The target is a DNA binding protein, or possibly one domain of it.

Target sequence: MTNKKQQNKILLNIYAVLDRPANSFGTPIFLPNEAEAVRTFSRAVNAPNTILGLYPDDFVLCHLGTYDLLLGRFENLSLPKQILAARAVLNSVPVAPAPESEQGGETGEGVESND

Starting nanobody, with both chains numbered sequentially: QVQLVESVGGLVQPGDSLRLSCAASGPNFDNYIMAWFRQVPGKEREFVSHIYSSGSTRYADSVEGRFTISRDSAKRTVYLQMNTLAPEDTAAYYCAAMPRDFFARNIFGNVDSWGQGTLVTVSS

Predicted complex (target, then binder):
Amino acid sequence: MTNKKQQNKILLNIYAVLDRPANSFGTPIFLPNEAEAVRTFSRAVNAPNTILGLYPDDFVLCHLGTYDLLLGRFENLSLPKQILAARAVLNSVPVAPAPESEQGGETGEGVESND
Amino acid sequence: QVQLVESVGGLVQPGDSLRLSCAASGPNFDNYIMAWFRQVPGKEREFVSHIYSSGSTRYADSVEGRFTISRDSAKRTVYLQMNTLAPEDTAAYYCAAMPRDFFARNIFGNVDSWGQGTLVTVSS
């Protein structure tokens, strides 16, 4: 993969929340990396009046695949990759530990696919 | 935006039943998770129940087994059947339309529209 025409690839990652009891996903969001996804999910889990915070074992942040900004093409994983449940970020600081390999220092929204 | 209108609530005795309805107008009813919340004065609004267009439901522990949520796509209406009512069920009940955007980009949660609320009083 290194040192080929992949150097012109500009990718966003596709994330969605799985509601396990409903066996269904919410609408997706497009973000640069997992750290941003965890930060955005953490903000949603800890906001008032959200179902994610009320039932934190039911909702799981998932990685679905990538979107290539140069080609306008989706590439989905063969199966959604589960990252962490809402329980893992409930009442936490914006930078989530452990279950994600990356930590971001930003708490804002910096995503193209939102709204 | 979807517009929501709840039925008139009521004053009932402990052990009674009451059925609330919420009529929706506007686009995309089937895309919403329809929900009921309630609020006791001086307390925060609390989740009661919701229902997906698929028919999947979730209930707060305090009402499970006593309350039943349902929806009718043809009538664009969501219902809350409340059985075995007790004084602790006294509250203003609100119908809500929730998008499937679990990332909560709104200021305070993921509710697109609230009804005006309807009072249910269970005498003690």
């Amino acid at each position: 993969m290194t040192n080929k025409k992949q150097q012109n690839k500009i990718l966003l990652n596709i994330y969605a929340v799985l509601d396990r009891p409903a066996n269904s996903f919410g609408t997706p969001i497009f973000l640069p990396n997992e750290a941003e996804a965890v930060r955005t999910f953490s903000r949603a889990v800890n906001a008032p009046n959200t179902i994610l915070g009320l039932y934190p074992d039911d909702f799981v942040l998932c990685h679905l695949g990538t979107y290539d900004l140069l080609l306008g093409r989706f590439e989905n994983l063969s199966l959604p990759k589960q990252i962490l449940a809402a329980r893992a970020v409930l009442n936490s600081v914006p930078v989530a530990p452990a279950p994600e390999s990356e930590q971001g220092g930003e708490t804002g929204e910096g995503v193209e696919s939102n709204d | 935006q979807v517009q929501l209108v709840e039925s008139v609530g009521g004053l009932v005795q402990p052990g009674d039943s009451l059925r609330l309805s919420c009529a929706a107008s506007g686009p995309n009813f089937d895309n919403y998770i329809m929900a009921w919340f309630r609020q006791v004065p001086g307390k925060e609004r609390e989740f009661v129940s919701h229902i997906y267009s698929s028919g999947s439901t979730r209930y707060a522990d305090s009402v499970e087994g006593r309350f039943t949520i349902s929806r009718d796509s043809a009538k664009r209406t969501v219902y809350l059947q409340m059985n075995t009512l007790a004084p602790e069920d006294t509250a203003a009940y609100y119908c809500a339309a929730m998008p499937r955007d679990f990332f909560a980009r709104n200021i305070f949660g993921n509710v697109d529209s609230w009804g005006q609320g309807t009072l249910v009083t269970v005498s003690s």

All structures and outcomes here are computed, not measured, with each change judged by how a structure prediction model rates the interface.

## Trial 1: positions 50 and 105

H50F + R105D makes the nanobody less likely to bind, by the model, so the starting design remains the parent, the design to beat. In CDR2, Phe50 keeps the histidine's contact with target Ile51 and adds Tyr55. In CDR3, Asp105 removes a positive charge that sat near target Arg43, but finds no steady partner. Meanwhile the pose shifts: binder Tyr52 loses its hydrogen bond to target Asp19 and its packing on Ala22, and framework Phe47 leaves target Ile51. These losses may outweigh the relief of charge repulsion.

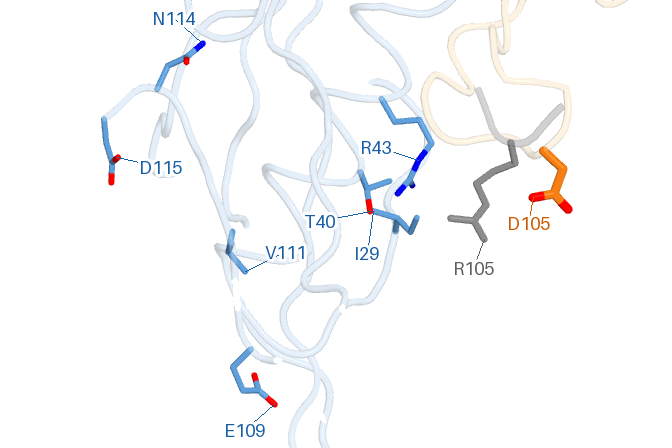
R105D near target Thr40 and Arg43, with the old side chain in gray, the new one in orange and target residues in blue. Each close-up shows one of several predicted models, with close polar atoms joined by dashes; a bond that most other predictions lack is treated as absent in the text.

## Trial 2: positions 52, 58, 101 and 103

With Y52N + R58V + D101S + F103L, predicted binding becomes far less likely. Binder Asp101 only grazes target Thr27, but the other replaced residues are well connected. Tyr52 hydrogen-bonds to target Asp19, Arg58 forms salt bridges with Asp19 and Asp58, and Phe103 sits in a largely hydrophobic patch that includes Val17, Ile29, Phe41 and Leu61. Shrinking them together plausibly removes too much support, and the model cannot place the variant with confidence.

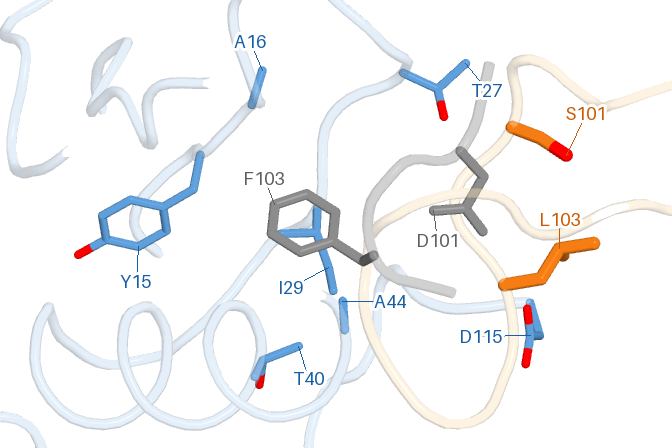
F103L and D101S, overlaid on the parent's pose, near target Tyr15, Thr27, Ile29 and Thr40.

## Trial 3: four CDR3 positions

The model rates D101T + F102L + R105E + G109E less likely to bind than the parent. Binder Glu105 turns the repulsion with target Arg43 into a salt bridge, while Thr101 and Glu109 contribute little contact. Leu102, however, keeps target Val17, Gly26 and Phe59 but misses Ile51 and Leu52, which the phenylalanine ring reaches. Binder Ile107 picks up Ile51, yet the thinner packing at 102 may cost more than the new contacts return.

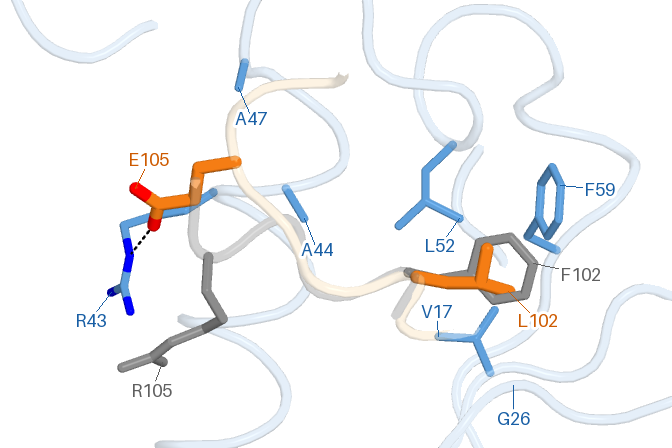
F102L and R105E with target Val17, Arg43, Leu52 and Phe59.

## Trial 4: positions 58 and 104

R58K + A104Y is much less likely to bind, according to the model. Binder Lys58 retains the salt bridge to target Asp58 and the packing on Tyr55, but loses Asp19, Ile51 and Phe59. Arginine's broad guanidinium group can span neighboring carboxylates more readily than lysine's compact amine, so charge alone may not suffice. Binder Tyr104 also brings new bulk against target Ile29, and either substitution could be behind the accompanying shift in pose.

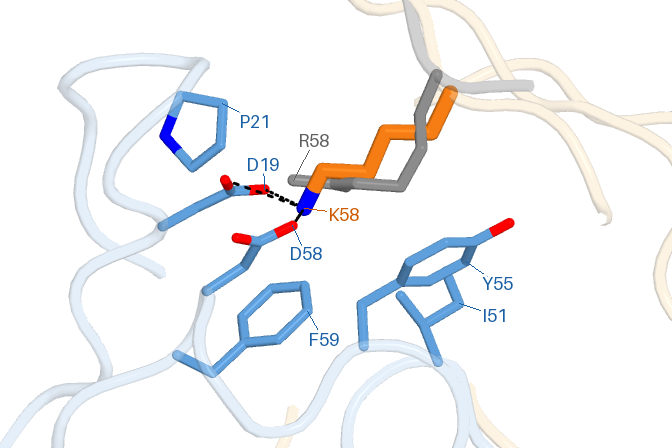
R58K among target Asp19, Tyr55, Asp58 and Phe59.

## Trial 5: position 100

On its own, R100Q sharply lowers the predicted likelihood of binding. The parent's Arg100 lies along a target strand, hydrogen-bonding to Ser24 and the backbone of Phe25, and pairing backbone to backbone with Thr27. Glutamine can donate hydrogen bonds too, though it is shorter and uncharged. No reliable pose emerges, so the contacts cannot explain the drop.

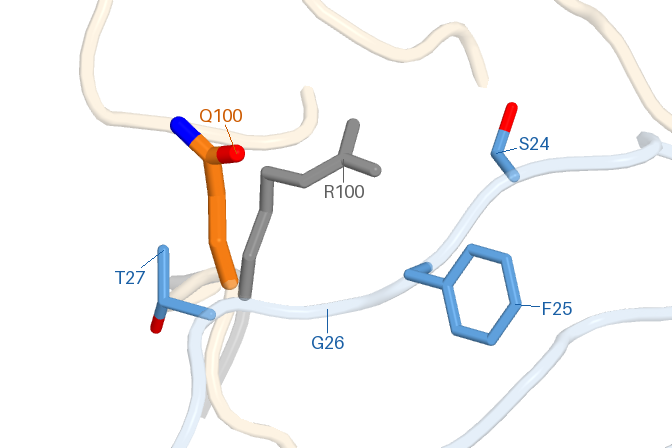
R100Q beside target Ser24, Phe25, Gly26 and Thr27.

## Trial 6: positions 58, 100, 104 and 109

R58Y + R100T + A104Q + G109N leaves the design far less likely to bind in the model, with no dependable pose. Tyrosine at binder position 58 cannot form salt bridges with the target's aspartates, and threonine at 100 has much less reach toward Ser24 and Phe25. Binder Ala104 and Gly109 only brush the target, so the lost arginines are the more obvious suspects.

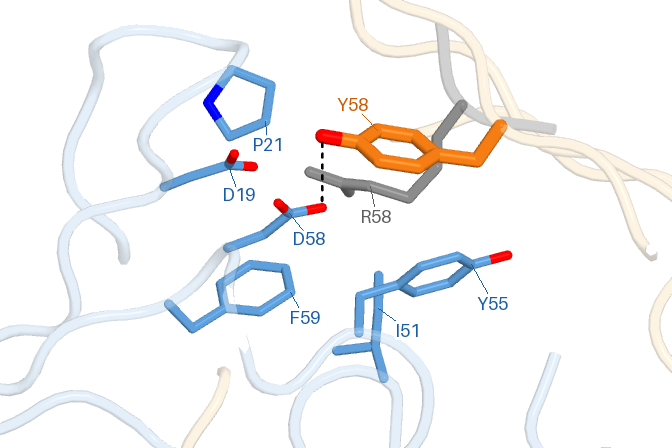
R58Y with target Asp19, Tyr55, Asp58 and Phe59.

## Trial 7: positions 52 and 108

Binding is predicted to be less likely with Y52I + F108R. Binder Ile52 cannot hydrogen-bond to target Asp19 and only skims Ala22 and Ser24, while position 108 has no steady target contact before or after. CDR3 contacts also rearrange: Met98 and Ile107 gain some packing, but Phe102 loses target Ile51 and Phe103 loses Tyr15. The missing tyrosine is a plausible cause, though not an isolated one.

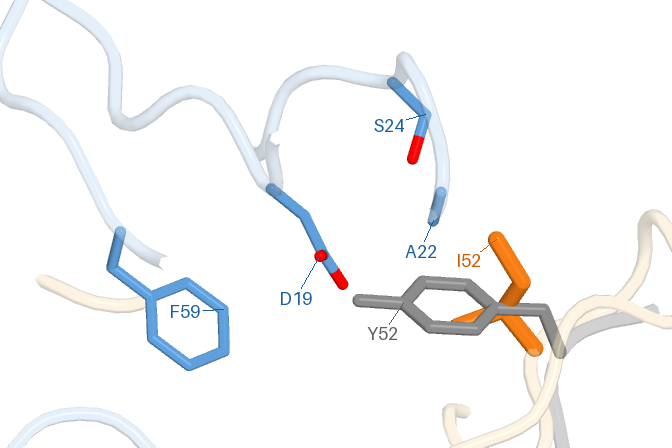
Y52I near target Asp19, Ala22 and Ser24.

## Trial 8: position 52

Y52H, tested alone, is less likely to bind by the model's estimate. Binder His52 still packs on target Ala22, but hydrogen-bonds to Ser24 instead of Asp19. Nearby serines in CDR2 gain packing on target Pro21 and Ala22, while binder Arg100 loses its bond to target Phe25 and binder Phe47 slips off Ile51. A polar ring is apparently not enough: tyrosine's length seems to put its hydroxyl where Asp19 can accept a bond.

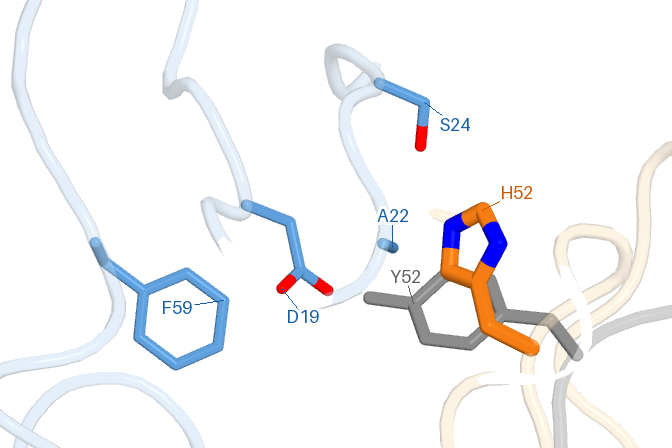
Y52H with target Asp19, Ala22, Ser24 and Phe59.

## Trial 9: positions 58, 100, 105 and 110

The modelled chance of binding falls steeply with R58N + R100Y + R105Y + N110Q. Binder Asn58 is too short and neutral to reproduce the salt bridges to target Asp19 and Asp58, and Tyr100 puts a rigid ring where arginine bonded along the target strand. Positions 105 and 110 have no favorable target contacts to lose. With the pose uncertain, the blame cannot be divided.

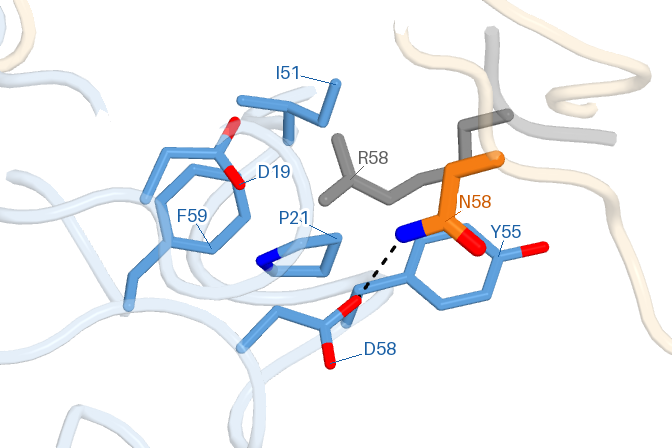
R58N near target Asp19, Tyr55 and Asp58.

## Trial 10: positions 59, 102, 108 and 110

Y59R + F102V + F108I + N110Y comes out far less likely to bind, and the model settles on no convincing pose. Binder Tyr59 bonds to target Tyr55 through its backbone, which arginine could in principle preserve, and positions 108 and 110 lack steady target contacts. The clearest chemical loss is at 102, where valine is probably too small to cover the target surface between Val17, Leu52 and Phe59.

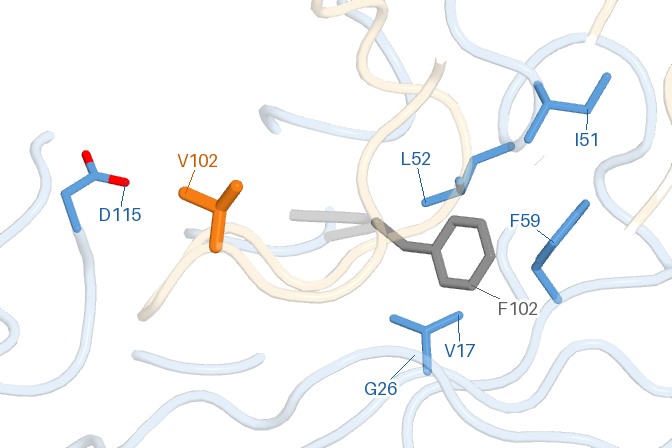
F102V, overlaid on the parent's pose, among target Val17, Ile51, Leu52 and Phe59.

## Trial 11: positions 52 and 103

For Y52Q + F103Q, the model finds binding much less likely and offers no trustworthy pose. Both of these binder rings become flexible amides. Gln52 may fall short of target Asp19, while Gln103 would bring a polar group into the patch around target Val17, Ile29 and Phe41. Burying an amide without hydrogen-bond partners is generally costly.

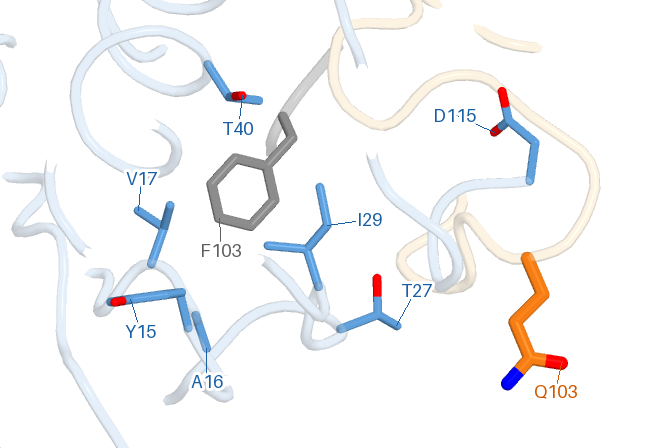
F103Q, overlaid on the parent's pose, near target Tyr15, Val17, Ile29 and Thr40.

## Trial 12: position 56

S56W makes the nanobody more likely to bind, by the model, and the variant becomes the new parent. In CDR2, Ser56 touches only target Ala22. Tryptophan covers both Pro21 and Ala22 and hydrogen-bonds to the Pro21 backbone, so a larger, mostly nonpolar side chain appears to suit this small helical surface. Elsewhere, binder Glu44 gains a hydrogen bond to target Asn49, and binder Tyr52 adds packing on Ser24.

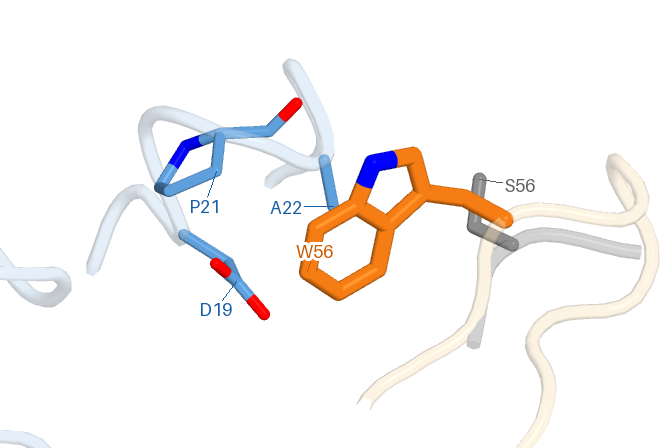
S56W beside target Asp19, Pro21 and Ala22.

## Trial 13: position 102

Against this parent, F102I is predicted to be less likely to bind. Binder Phe102 packs on target Val17, Gly26, Leu52 and Phe59, whereas isoleucine keeps only Val17. Binder Ile107 also loses touch with target Asn49. Both side chains at 102 are hydrophobic, so this single substitution suggests that the ring's size and flat shape matter.

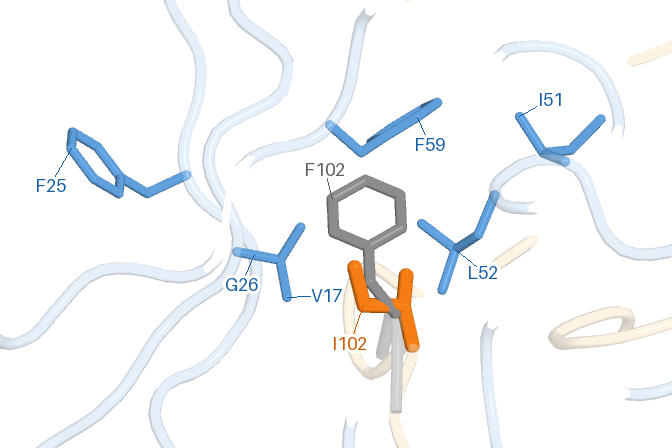
F102I among target Val17, Gly26, Leu52 and Phe59.

## Trial 14: positions 100 and 103

R100Q + F103W raises the modelled likelihood of binding, and both substitutions are carried forward. Binder Trp103 keeps the phenylalanine's hydrophobic contacts, adds target Tyr15, and hydrogen-bonds to the backbone of Thr27, something a phenyl ring cannot do. Binder Gln100 gives up packing on target Gly26 but preserves the bonds to Ser24 and Phe25 and the backbone pairing with Thr27.

R100Q alone was strongly unfavorable in trial 5, so its effect seems to depend on context. Trp103 is a tempting explanation for the gain, but it is never tested alone, and this design also carries Trp56.

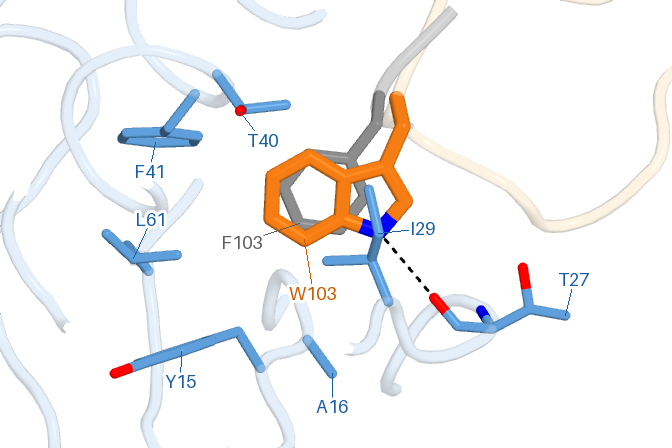
F103W with target Tyr15, Thr27, Ile29, Phe41 and Leu61.

## Trial 15: position 100

The model judges Q100T less likely to bind than the new parent. Binder Thr100 keeps the backbone pairing with target Thr27 and makes another hydrogen bond to that residue, but loses Ser24 and Phe25. Reaching along the target strand seems to require a longer polar side chain.

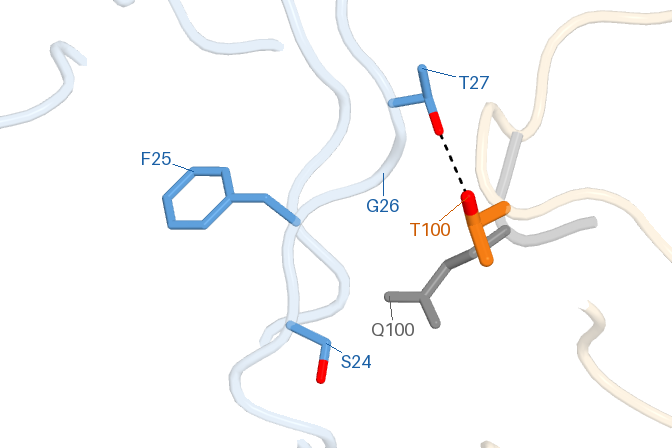
Q100T alongside target Ser24, Phe25, Gly26 and Thr27.

## Trial 16: positions 52, 101, 102 and 109

Y52F + D101N + F102H + G109A reduces the predicted chance of binding. Lacking a hydroxyl, binder Phe52 loses target Asp19 and retains only Ala22. His102 still touches target Val17, Leu52 and Phe59, but loses Gly26 and is more polar than its surroundings. Positions 101 and 109 remain peripheral. The pose shifts, and a new backbone bond from binder Ile107 to target Asn49 apparently does not compensate.

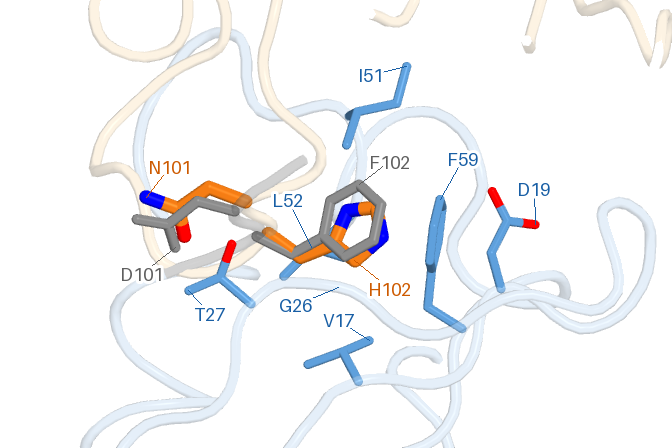
F102H and D101N near target Val17, Thr27, Leu52 and Phe59.

## Trial 17: position 105

With R105L, the design is about as likely to bind as before, by the model, and the parent stays. Binder Arg105 has no steady target contact in this parent. Leucine packs on target Arg43, Ala44 and Ala47, and binder Ile107 regains Asn49. A nonpolar side chain fits here, but the added contacts do not explain why the prediction stays level.

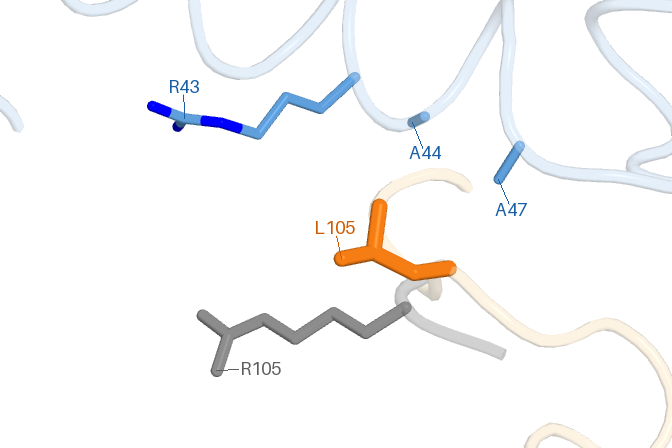
R105L with target Arg43, Ala44 and Ala47.

## Trial 18: positions 56, 99, 105 and 112

W56M + P99D + R105L + D112V is more likely to bind in the model, and all four substitutions are kept. Binder Met56 still covers target Pro21 and Ala22, without tryptophan's hydrogen bond, and Leu105 again packs on Arg43, Ala44 and Ala47. Binder Ile107 gains packing and a backbone bond with target Asn49, and binder Arg58 adds packing on Asp58. In exchange, the framework loses contacts with target Asn49 and Ile51, and binder Tyr52 stops packing on Asp19, though their hydrogen bond survives.

Asp99 and Val112 have no steady target contact, but might alter how CDR3 folds. Since R105L alone made no clear difference, the gain presumably needs at least one of the other substitutions.

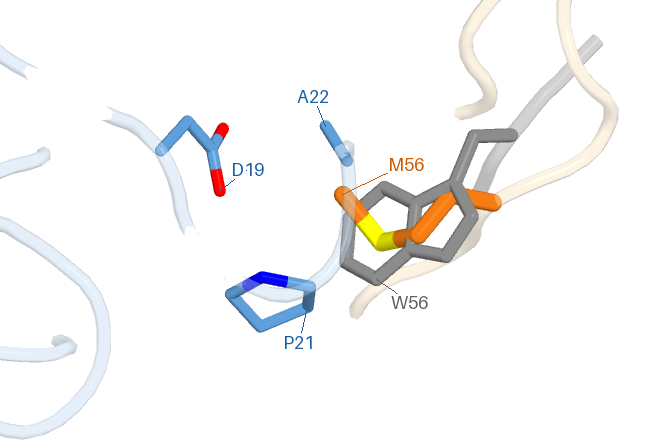
W56M beside target Asp19, Pro21 and Ala22.

## The resulting design

The best design overall is the one from trial 18, which differs from the start by S56M + P99D + R100Q + F103W + R105L + D112V. It is predicted to be far more likely to bind, and the model is confident in its interface.

Final sequence: QVQLVESVGGLVQPGDSLRLSCAASGPNFDNYIMAWFRQVPGKEREFVSHIYSSGMTRYADSVEGRFTISRDSAKRTVYLQMNTLAPEDTAAYYCAAMDQDFWALNIFGNVVSWGQGTLVTVSS

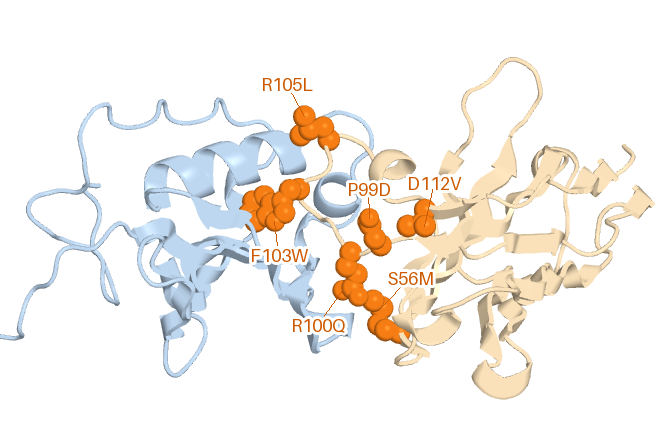
The final complex, with the target in pale blue, the binder in pale orange and side chains that differ from the start as orange spheres.

## What this target wants

The predictions favor large aromatic rings in CDR3: phenylalanine at 102 against target Val17, Leu52 and Phe59, and tryptophan at 103, where it can fill the patch around Ile29 and Phe41 while bonding to the Thr27 backbone. Next door, position 100 suits a long hydrogen-bond donor that reaches target Phe25, either arginine or, in the presence of Trp56 and Trp103, glutamine. Leucine at 105 fits beside target Arg43 but brings no predicted gain alone.

In CDR2, the model favors Tyr52 and Arg58 converging on target Asp19, with the arginine also bridging to Asp58. Every variant replacing Arg58 fares far worse, although each carries other substitutions too. Position 56 suits a sizeable nonpolar side chain, such as tryptophan or methionine, over target Pro21 and Ala22.

The changes to avoid, by these predictions, are smaller or more polar residues at 102 and 103, a short side chain at 100, and anything that breaks the binder's hold on the target's two aspartates.